The surface covered by the binder combined a largely nonpolar patch of helix, strand and loop residues, charged side chains at its margins, and the target's C-terminal tail. The target was a SET domain-containing protein-lysine N-methyltransferase from Rhodospirillales, possibly a single domain of that protein.

Target sequence: MFRLAQVAGKGRGLLATQAIPVGTLIERAPAVRLASAEREVIDRTALFPYTFADPETFGSGSHGCLIVFGQLTFCNHSESPNAVIRWTEDEAGLWALLESVSAIANGEEITLFYTNISEYLSTDLFI

The starting design was an 85-residue minibinder with two helices joined by a short loop.

Starting sequence: SREGLEKRAAELRARMRGLKAQHEKLLADFAEYAEKFMREGNASREQQKEFRRKLAQYLKRSDELLAQNDAAKKELQEVEALLAQ

In silico complex, binder last:
Amino acid sequence: MFRLAQVAGKGRGLLATQAIPVGTLIERAPAVRLASAEREVIDRTALFPYTFADPETFGSGSHGCLIVFGQLTFCNHSESPNAVIRWTEDEAGLWALLESVSAIANGEEITLFYTNISEYLSTDLFI
Amino acid sequence: SREGLEKRAAELRARMRGLKAQHEKLLADFAEYAEKFMREGNASREQQKEFRRKLAQYLKRSDELLAQNDAAKKELQEVEALLAQ
Repeated sequence: MFRLAQVAGKGRGLLATQAIPVGTLIERAPAVRLASAEREVIDRTALFPYTFADPETFGSGSHGCLIVFGQLTFCNHSESPNAVIRWTEDEAGLWALLESVSAIANGEEITLFYTNISEYLSTDLFI
Repeated sequence: SREGLEKRAAELRARMRGLKAQHEKLLADFAEYAEKFMREGNASREQQKEFRRKLAQYLKRSDELLAQNDAAKKELQEVEALLAQ
């Protein structure tokens, strides 16, 4: 129902390959939780745009992040997103659920609202 | 001697540049590795454990490089203080 593609001016993104009704589960992908010390180093890499805020620790001074093993990782930001990520945990682990919050047309980009956690990690480790 | 101190400072700056380059390569290599798992998706429990083991290895090496840089930086600060007298 989606594909990874190049999006003009935004790099990679997800495009719908069919009409997607509101409330549709688009992708369910496994995820792992990273501690704040792991996040601090990783946020200075090319992985920075591909980490997610951990809802259990977000808003605390020193917080971790989530890594998702799925193509929803490449969704771009929109101020008016058509999708959202829900997090669930079961005995098999942590899961990211990409779910539509509005109808998405065939060929339309699937977008999220970023809760950007990177603004707290701008310091060069070698200064 | 002043000349000796200036030579040592240059050596320490070169060491720190080398450590920074190694650290940048280390993080780039890990980012490439991790990006592949994100793009392929649906990592099994064993693949998730492998990712964690790999992350731990990269973080350990990162800590080693940062510690070496901190030691060089501390010595450089001492040398620079002596040169300022």

The binder's loop and the adjoining helix ends lay against target F69, the middle of the helices crossed target V41, I42 and L47, and the far end met target F126. Each variant carried one change and was compared with the best design up to that point, called the reference. All structures and effects on binding reported here were inferred by computation, not observed in experiments.

## Variant 1: position 62

With S to Y at position 62, binding was predicted to be comparable to that of the reference. The serine, on helix 2, only grazed target V41, whereas the tyrosine rested against it and formed a hydrogen bond with target R44. These added contacts brought no evident benefit, and the starting design remained the reference.

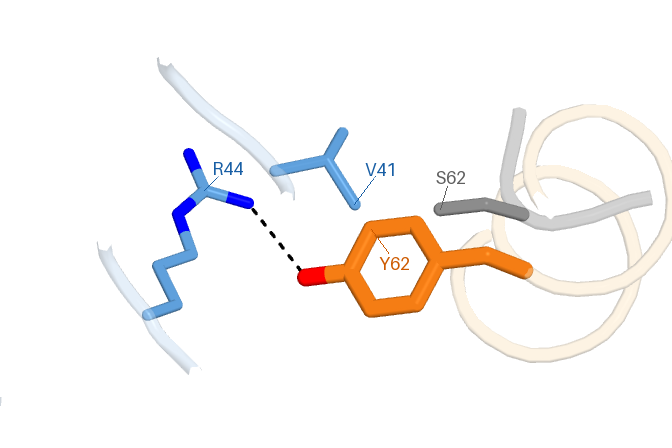
S to Y at position 62 beside target V41 and R44, with the old side chain gray, the new one orange and target residues blue. The close-ups each come from a single predicted structure, whose polar contacts are dashed; the text goes by what most predictions agree on, which may be fewer bonds.

## Variant 2: position 66

L to I at position 66 on the binder left predicted binding level with the reference. The leucine, on helix 2, contacted target L125 and F126, while the isoleucine reached only F126. The contact with L125 therefore appeared to matter little. Leucine was retained.

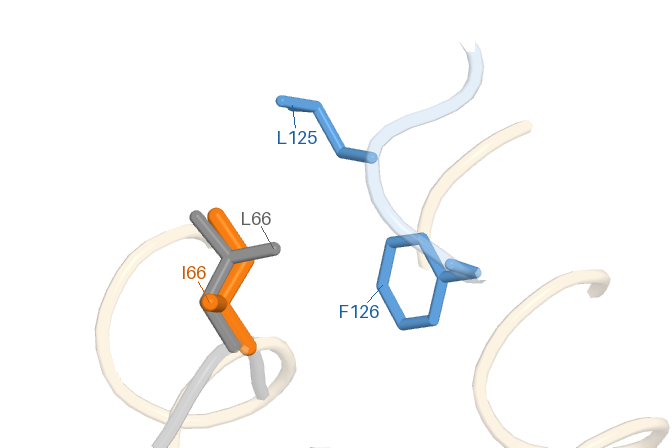
L to I at position 66, with target L125 and F126.

## Variant 3: position 23

H to F at position 23 was predicted to reduce affinity relative to the reference. The histidine, on helix 1, lay against target F126, and the phenylalanine touched L125 as well. The wider contact did not explain the decline, although a larger, wholly nonpolar ring may have suited this site poorly. The change was dropped.

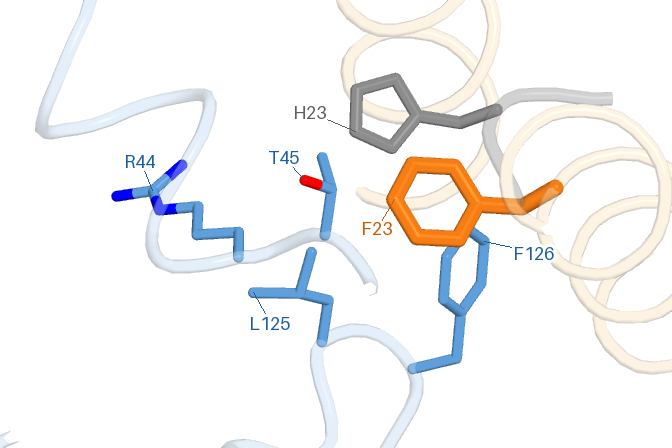
H to F at position 23, with target R44, T45, L125 and F126.

## Variant 4: position 23

The binder bearing H to N at position 23 was predicted to engage the target more tightly than the reference did. Asparagine met target F126 just as histidine had, so the contacts offered no clear cause. A compact polar side chain may have fitted more easily beside the target's tail than a ring. This variant became the reference.

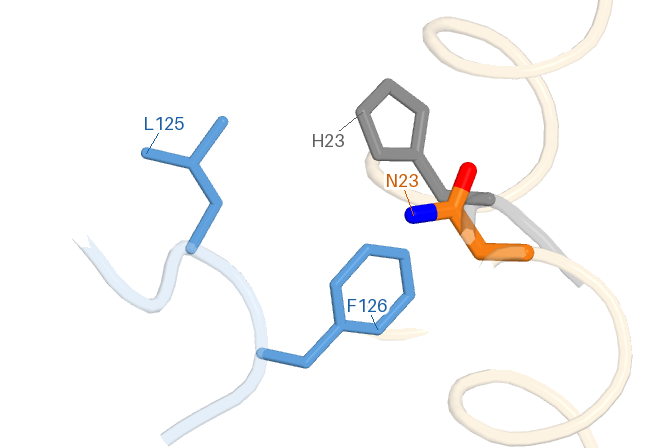
H to N at position 23, near target L125 and F126.

## Variant 5: position 35

The expected effect of E to D at position 35 was neither stronger nor weaker binding. The glutamate, on helix 1, formed a salt bridge with target R12 and leaned on both R12 and F74. The shorter aspartate kept only the salt bridge, suggesting that the packing was dispensable. Glutamate stayed in place.

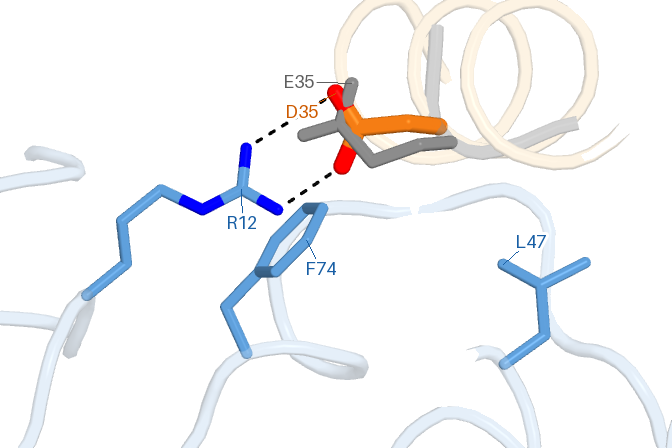
E to D at position 35, with target R12, L47 and F74.

## Variant 6: position 66

When L to A at position 66 was made, modelled binding remained comparable. Despite its size, alanine still contacted target L125 and F126, and binder F30 gained a contact with target V41. A large side chain seemed unnecessary here, but the reference kept its leucine.

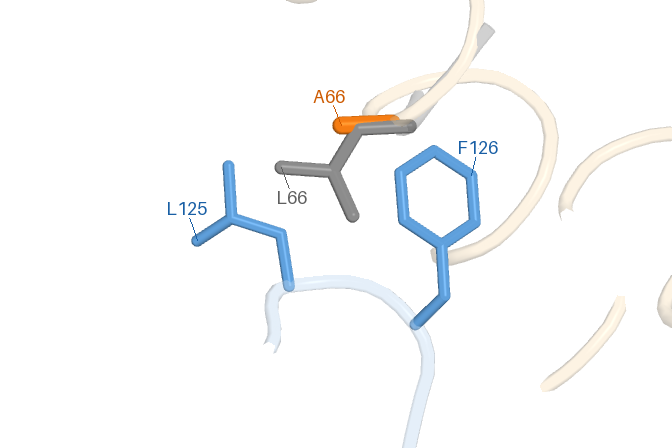
L to A at position 66, beside target L125 and F126.

## Variant 7: position 34

A to I at position 34 on the binder brought predicted binding down against the reference. The alanine, on helix 1, sat against target L47, whereas isoleucine made no consistent contact with the target. The site may have had room for a methyl group but not for a branched side chain. Alanine was retained.

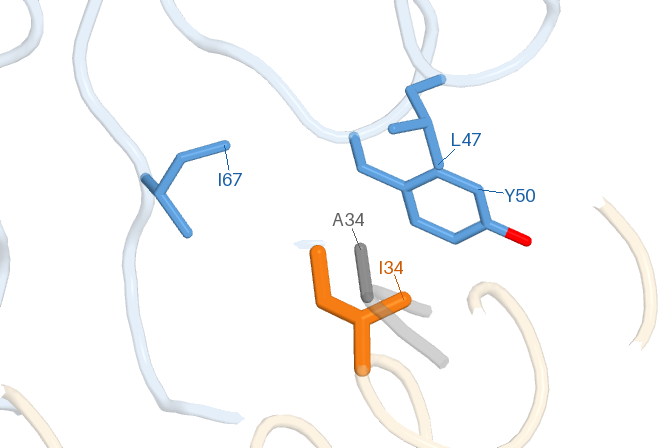
A to I at position 34, with target L47, Y50 and I67.

## Variant 8: position 42

N to L at position 42, compared with the reference, was predicted to reduce affinity greatly. The asparagine, in the binder's loop, made a backbone-to-backbone hydrogen bond with target F69. With leucine, the binder could not be placed reliably on the target. Asparagine readily adopts turn conformations that leucine disfavors, so it may have shaped the loop for that bond. The change was discarded.

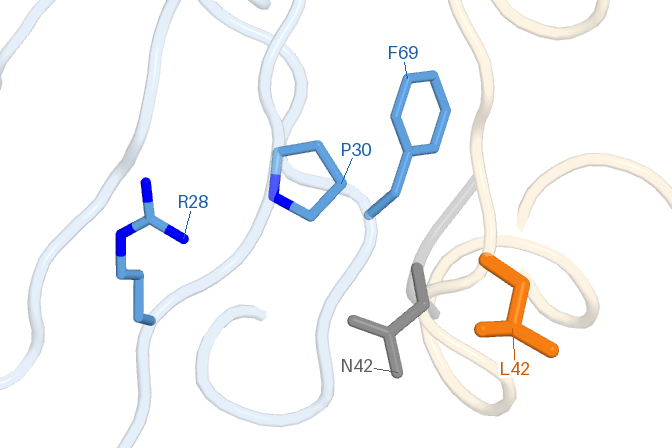
N to L at position 42, with target R28, P30 and F69.

## Variant 9: position 30

The binder bearing F to H at position 30 was computed to engage the target far less tightly than the reference did. The phenylalanine, on helix 1, contacted target I42 and L47, while the variant yielded no dependable bound structure. A polar imidazole was probably a poor partner for these aliphatic side chains. Phenylalanine was kept.

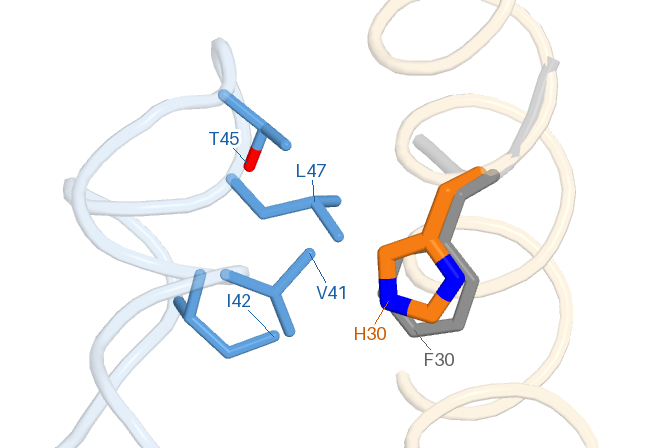
F to H at position 30, with the variant overlaid on the reference pose beside target V41, I42, T45 and L47.

## Variant 10: position 37

The predicted effect of F to L at position 37 was stronger binding. Both side chains, near the end of helix 1, lay against target F69, and binder L59 gained a contact with target E40. The smaller leucine may have let the helices settle more favorably while keeping F69 in nonpolar surroundings. This variant, which also carried N23, became the reference.

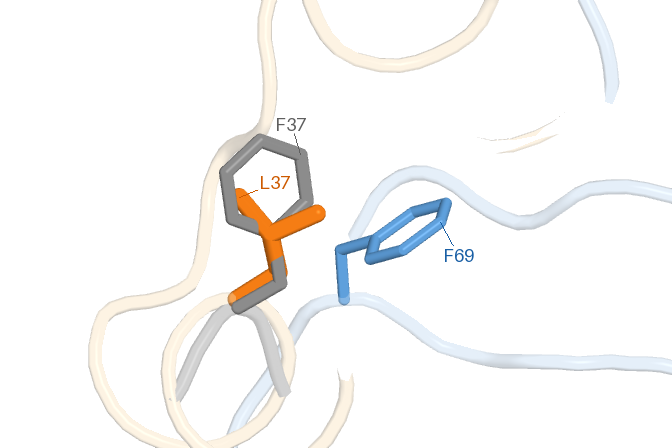
F to L at position 37, beside target F69.

## Variant 11: position 43

With A to N at position 43, binding was expected to be much poorer. This loop residue touched target F69 in either form, but binder F51 lost its contact with target I67. The larger, polar side chain may have disturbed the loop and shifted the beginning of helix 2. Alanine remained.

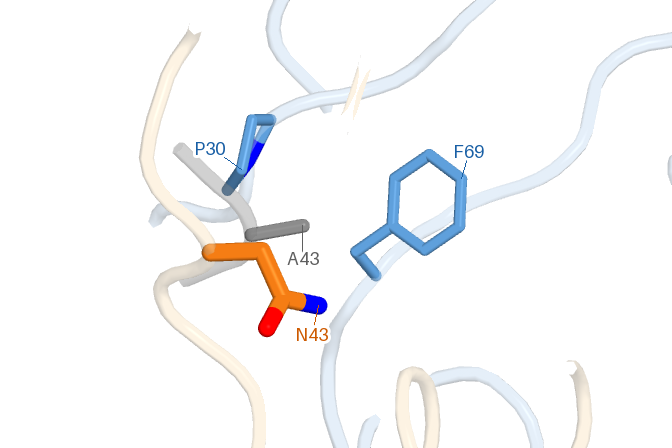
A to N at position 43, with target P30 and F69.

## Variant 12: position 19

L to Y at position 19 on the binder left computed binding flat against the reference. Leucine and tyrosine alike only brushed target F126, consistent with a peripheral site on helix 1 where an aromatic ring added little. The change was not carried forward.

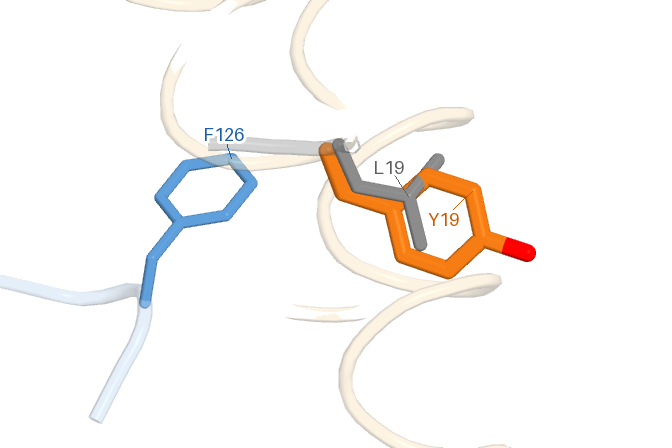
L to Y at position 19 near target F126, with the earlier binder overlaid on the variant's pose.

## Variant 13: position 59

L to M at position 59 was predicted to enhance affinity over the reference. The leucine, on helix 2, contacted target E40 and V41, whereas methionine lay along A37, E38 and V41. Its flexible, unbranched chain may have followed this target helix more closely.

Contacts on helix 1 shifted too. Binder A31 gained target T45 and binder E35 gained target L47, while binder L27 lost target R44 and T45 and binder F30 lost target L47. The benefit may thus have been more than local. This variant became the reference.

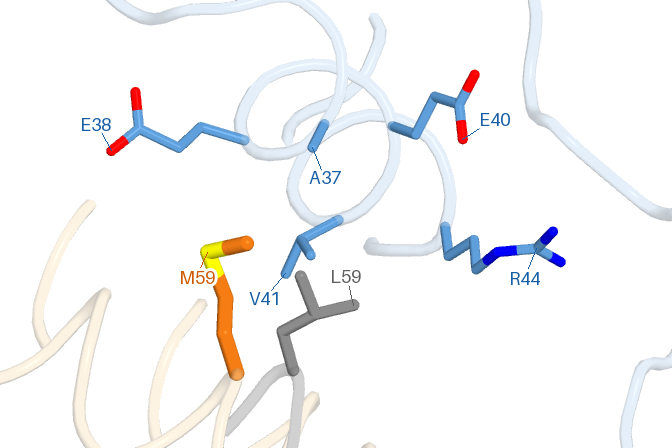
L to M at position 59, with target A37, E38, E40, V41 and R44.

## Variant 14: position 34

The binder bearing A to E at position 34 was predicted to hold the target far less tightly than the reference did. Alanine now made only glancing contact with target L47, yet with glutamate no bound arrangement could be assigned with confidence. A longer, charged side chain probably could not be accommodated in this confined, nonpolar space. The change was dropped.

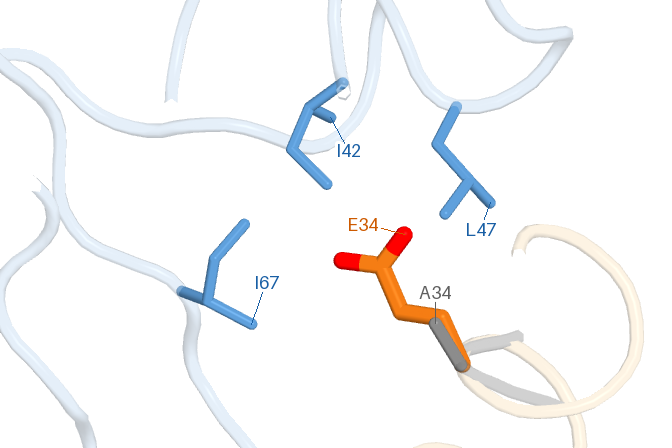
A to E at position 34, with the variant overlaid on the reference pose beside target I42, L47 and I67.

## Variant 15: position 70

The modelled effect of D to S at position 70 was that binding became neither stronger nor weaker. The aspartate, on helix 2, only just reached target L125, and serine had no persistent partner on the target. The charge apparently contributed little, and the reference was unchanged.

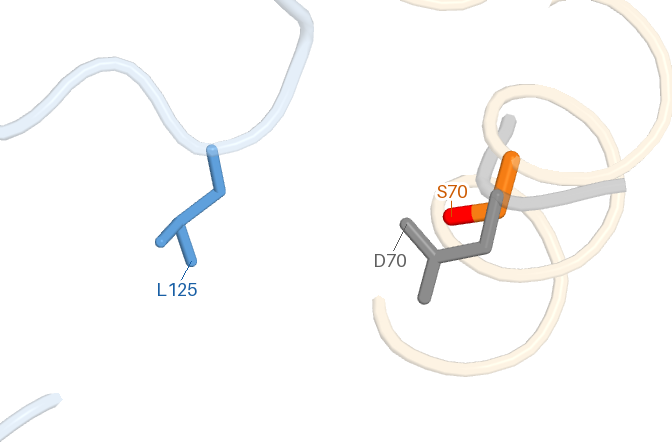
D to S at position 70, near target L125.

## Variant 16: position 43

When A to P at position 43 was made, predicted binding was poorer. Proline kept alanine's contact with target F69 and added P30, but binder Q48 lost target V32. On helix 1, contact with target T45 passed from binder A31 to L27, and binder E35 exchanged target L47 for F74. The rigid ring may have altered the loop enough to reseat both helices. Alanine was kept.

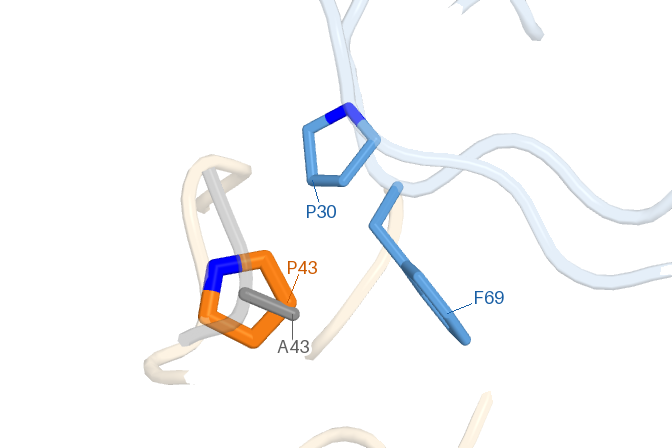
A to P at position 43, with target P30 and F69.

## Variant 17: position 51

F to V at position 51 on the binder lowered predicted binding relative to the reference. The phenylalanine, on helix 2, spanned target V32, I67 and F69, while valine reached only F69. Binder R52 gained packing with target L34 and a salt bridge with target E38, and binder L55 gained target I42, but these apparently did not compensate for the missing ring. The change was not adopted.

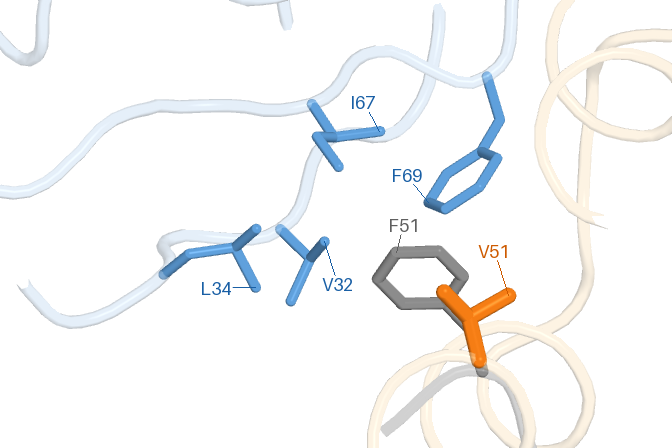
F to V at position 51, with target V32, L34, I67 and F69.

## Final design

The best design overall combined H to N at position 23, F to L at position 37 and L to M at position 59. Its predicted binding was far better than that of the starting design, and its interface was modelled with confidence.

Final sequence: SREGLEKRAAELRARMRGLKAQNEKLLADFAEYAEKLMREGNASREQQKEFRRKLAQYMKRSDELLAQNDAAKKELQEVEALLAQ

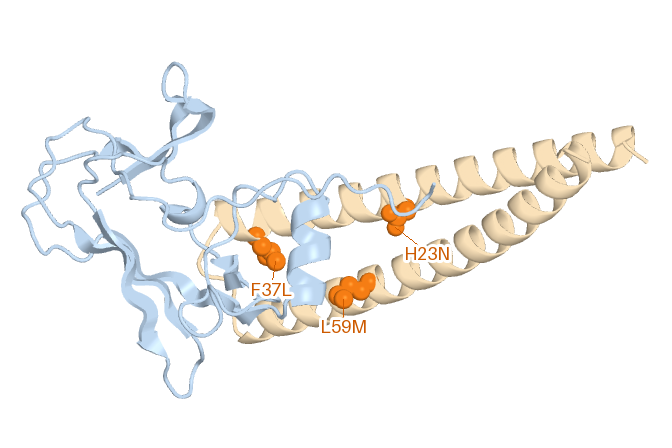
The final complex, with the target pale blue, the binder pale orange and side chains that differ from the start as orange spheres.

## What the predictions favored

The predictions favored close nonpolar packing around target F69, supplied by binder L37, A43 and the large ring of F51, together with a loop backbone hydrogen bond from N42. Nearby, binder M38 contacted target L47, Y50, I67, T73 and F74, although it was never varied. Along the target helix from A37 to I42, the preferred binder residues were a nonpolar aromatic at position 30 and a flexible methionine at 59.

Beside target F126, a small polar asparagine was favored at binder position 23. Salt bridges linked binder K20 to target D124 and binder E35 to target R12, and binder positions 19, 35, 62, 66 and 70 tolerated the changes tried.

The predictions argued against bulk or charge at binder position 34, leucine at 42, asparagine or proline at 43, a polar ring at 30, a short side chain at 51 and phenylalanine at 23. Overall, they favored side chains matched to each site in size and polarity, and extra contacts alone did not ensure better predicted binding.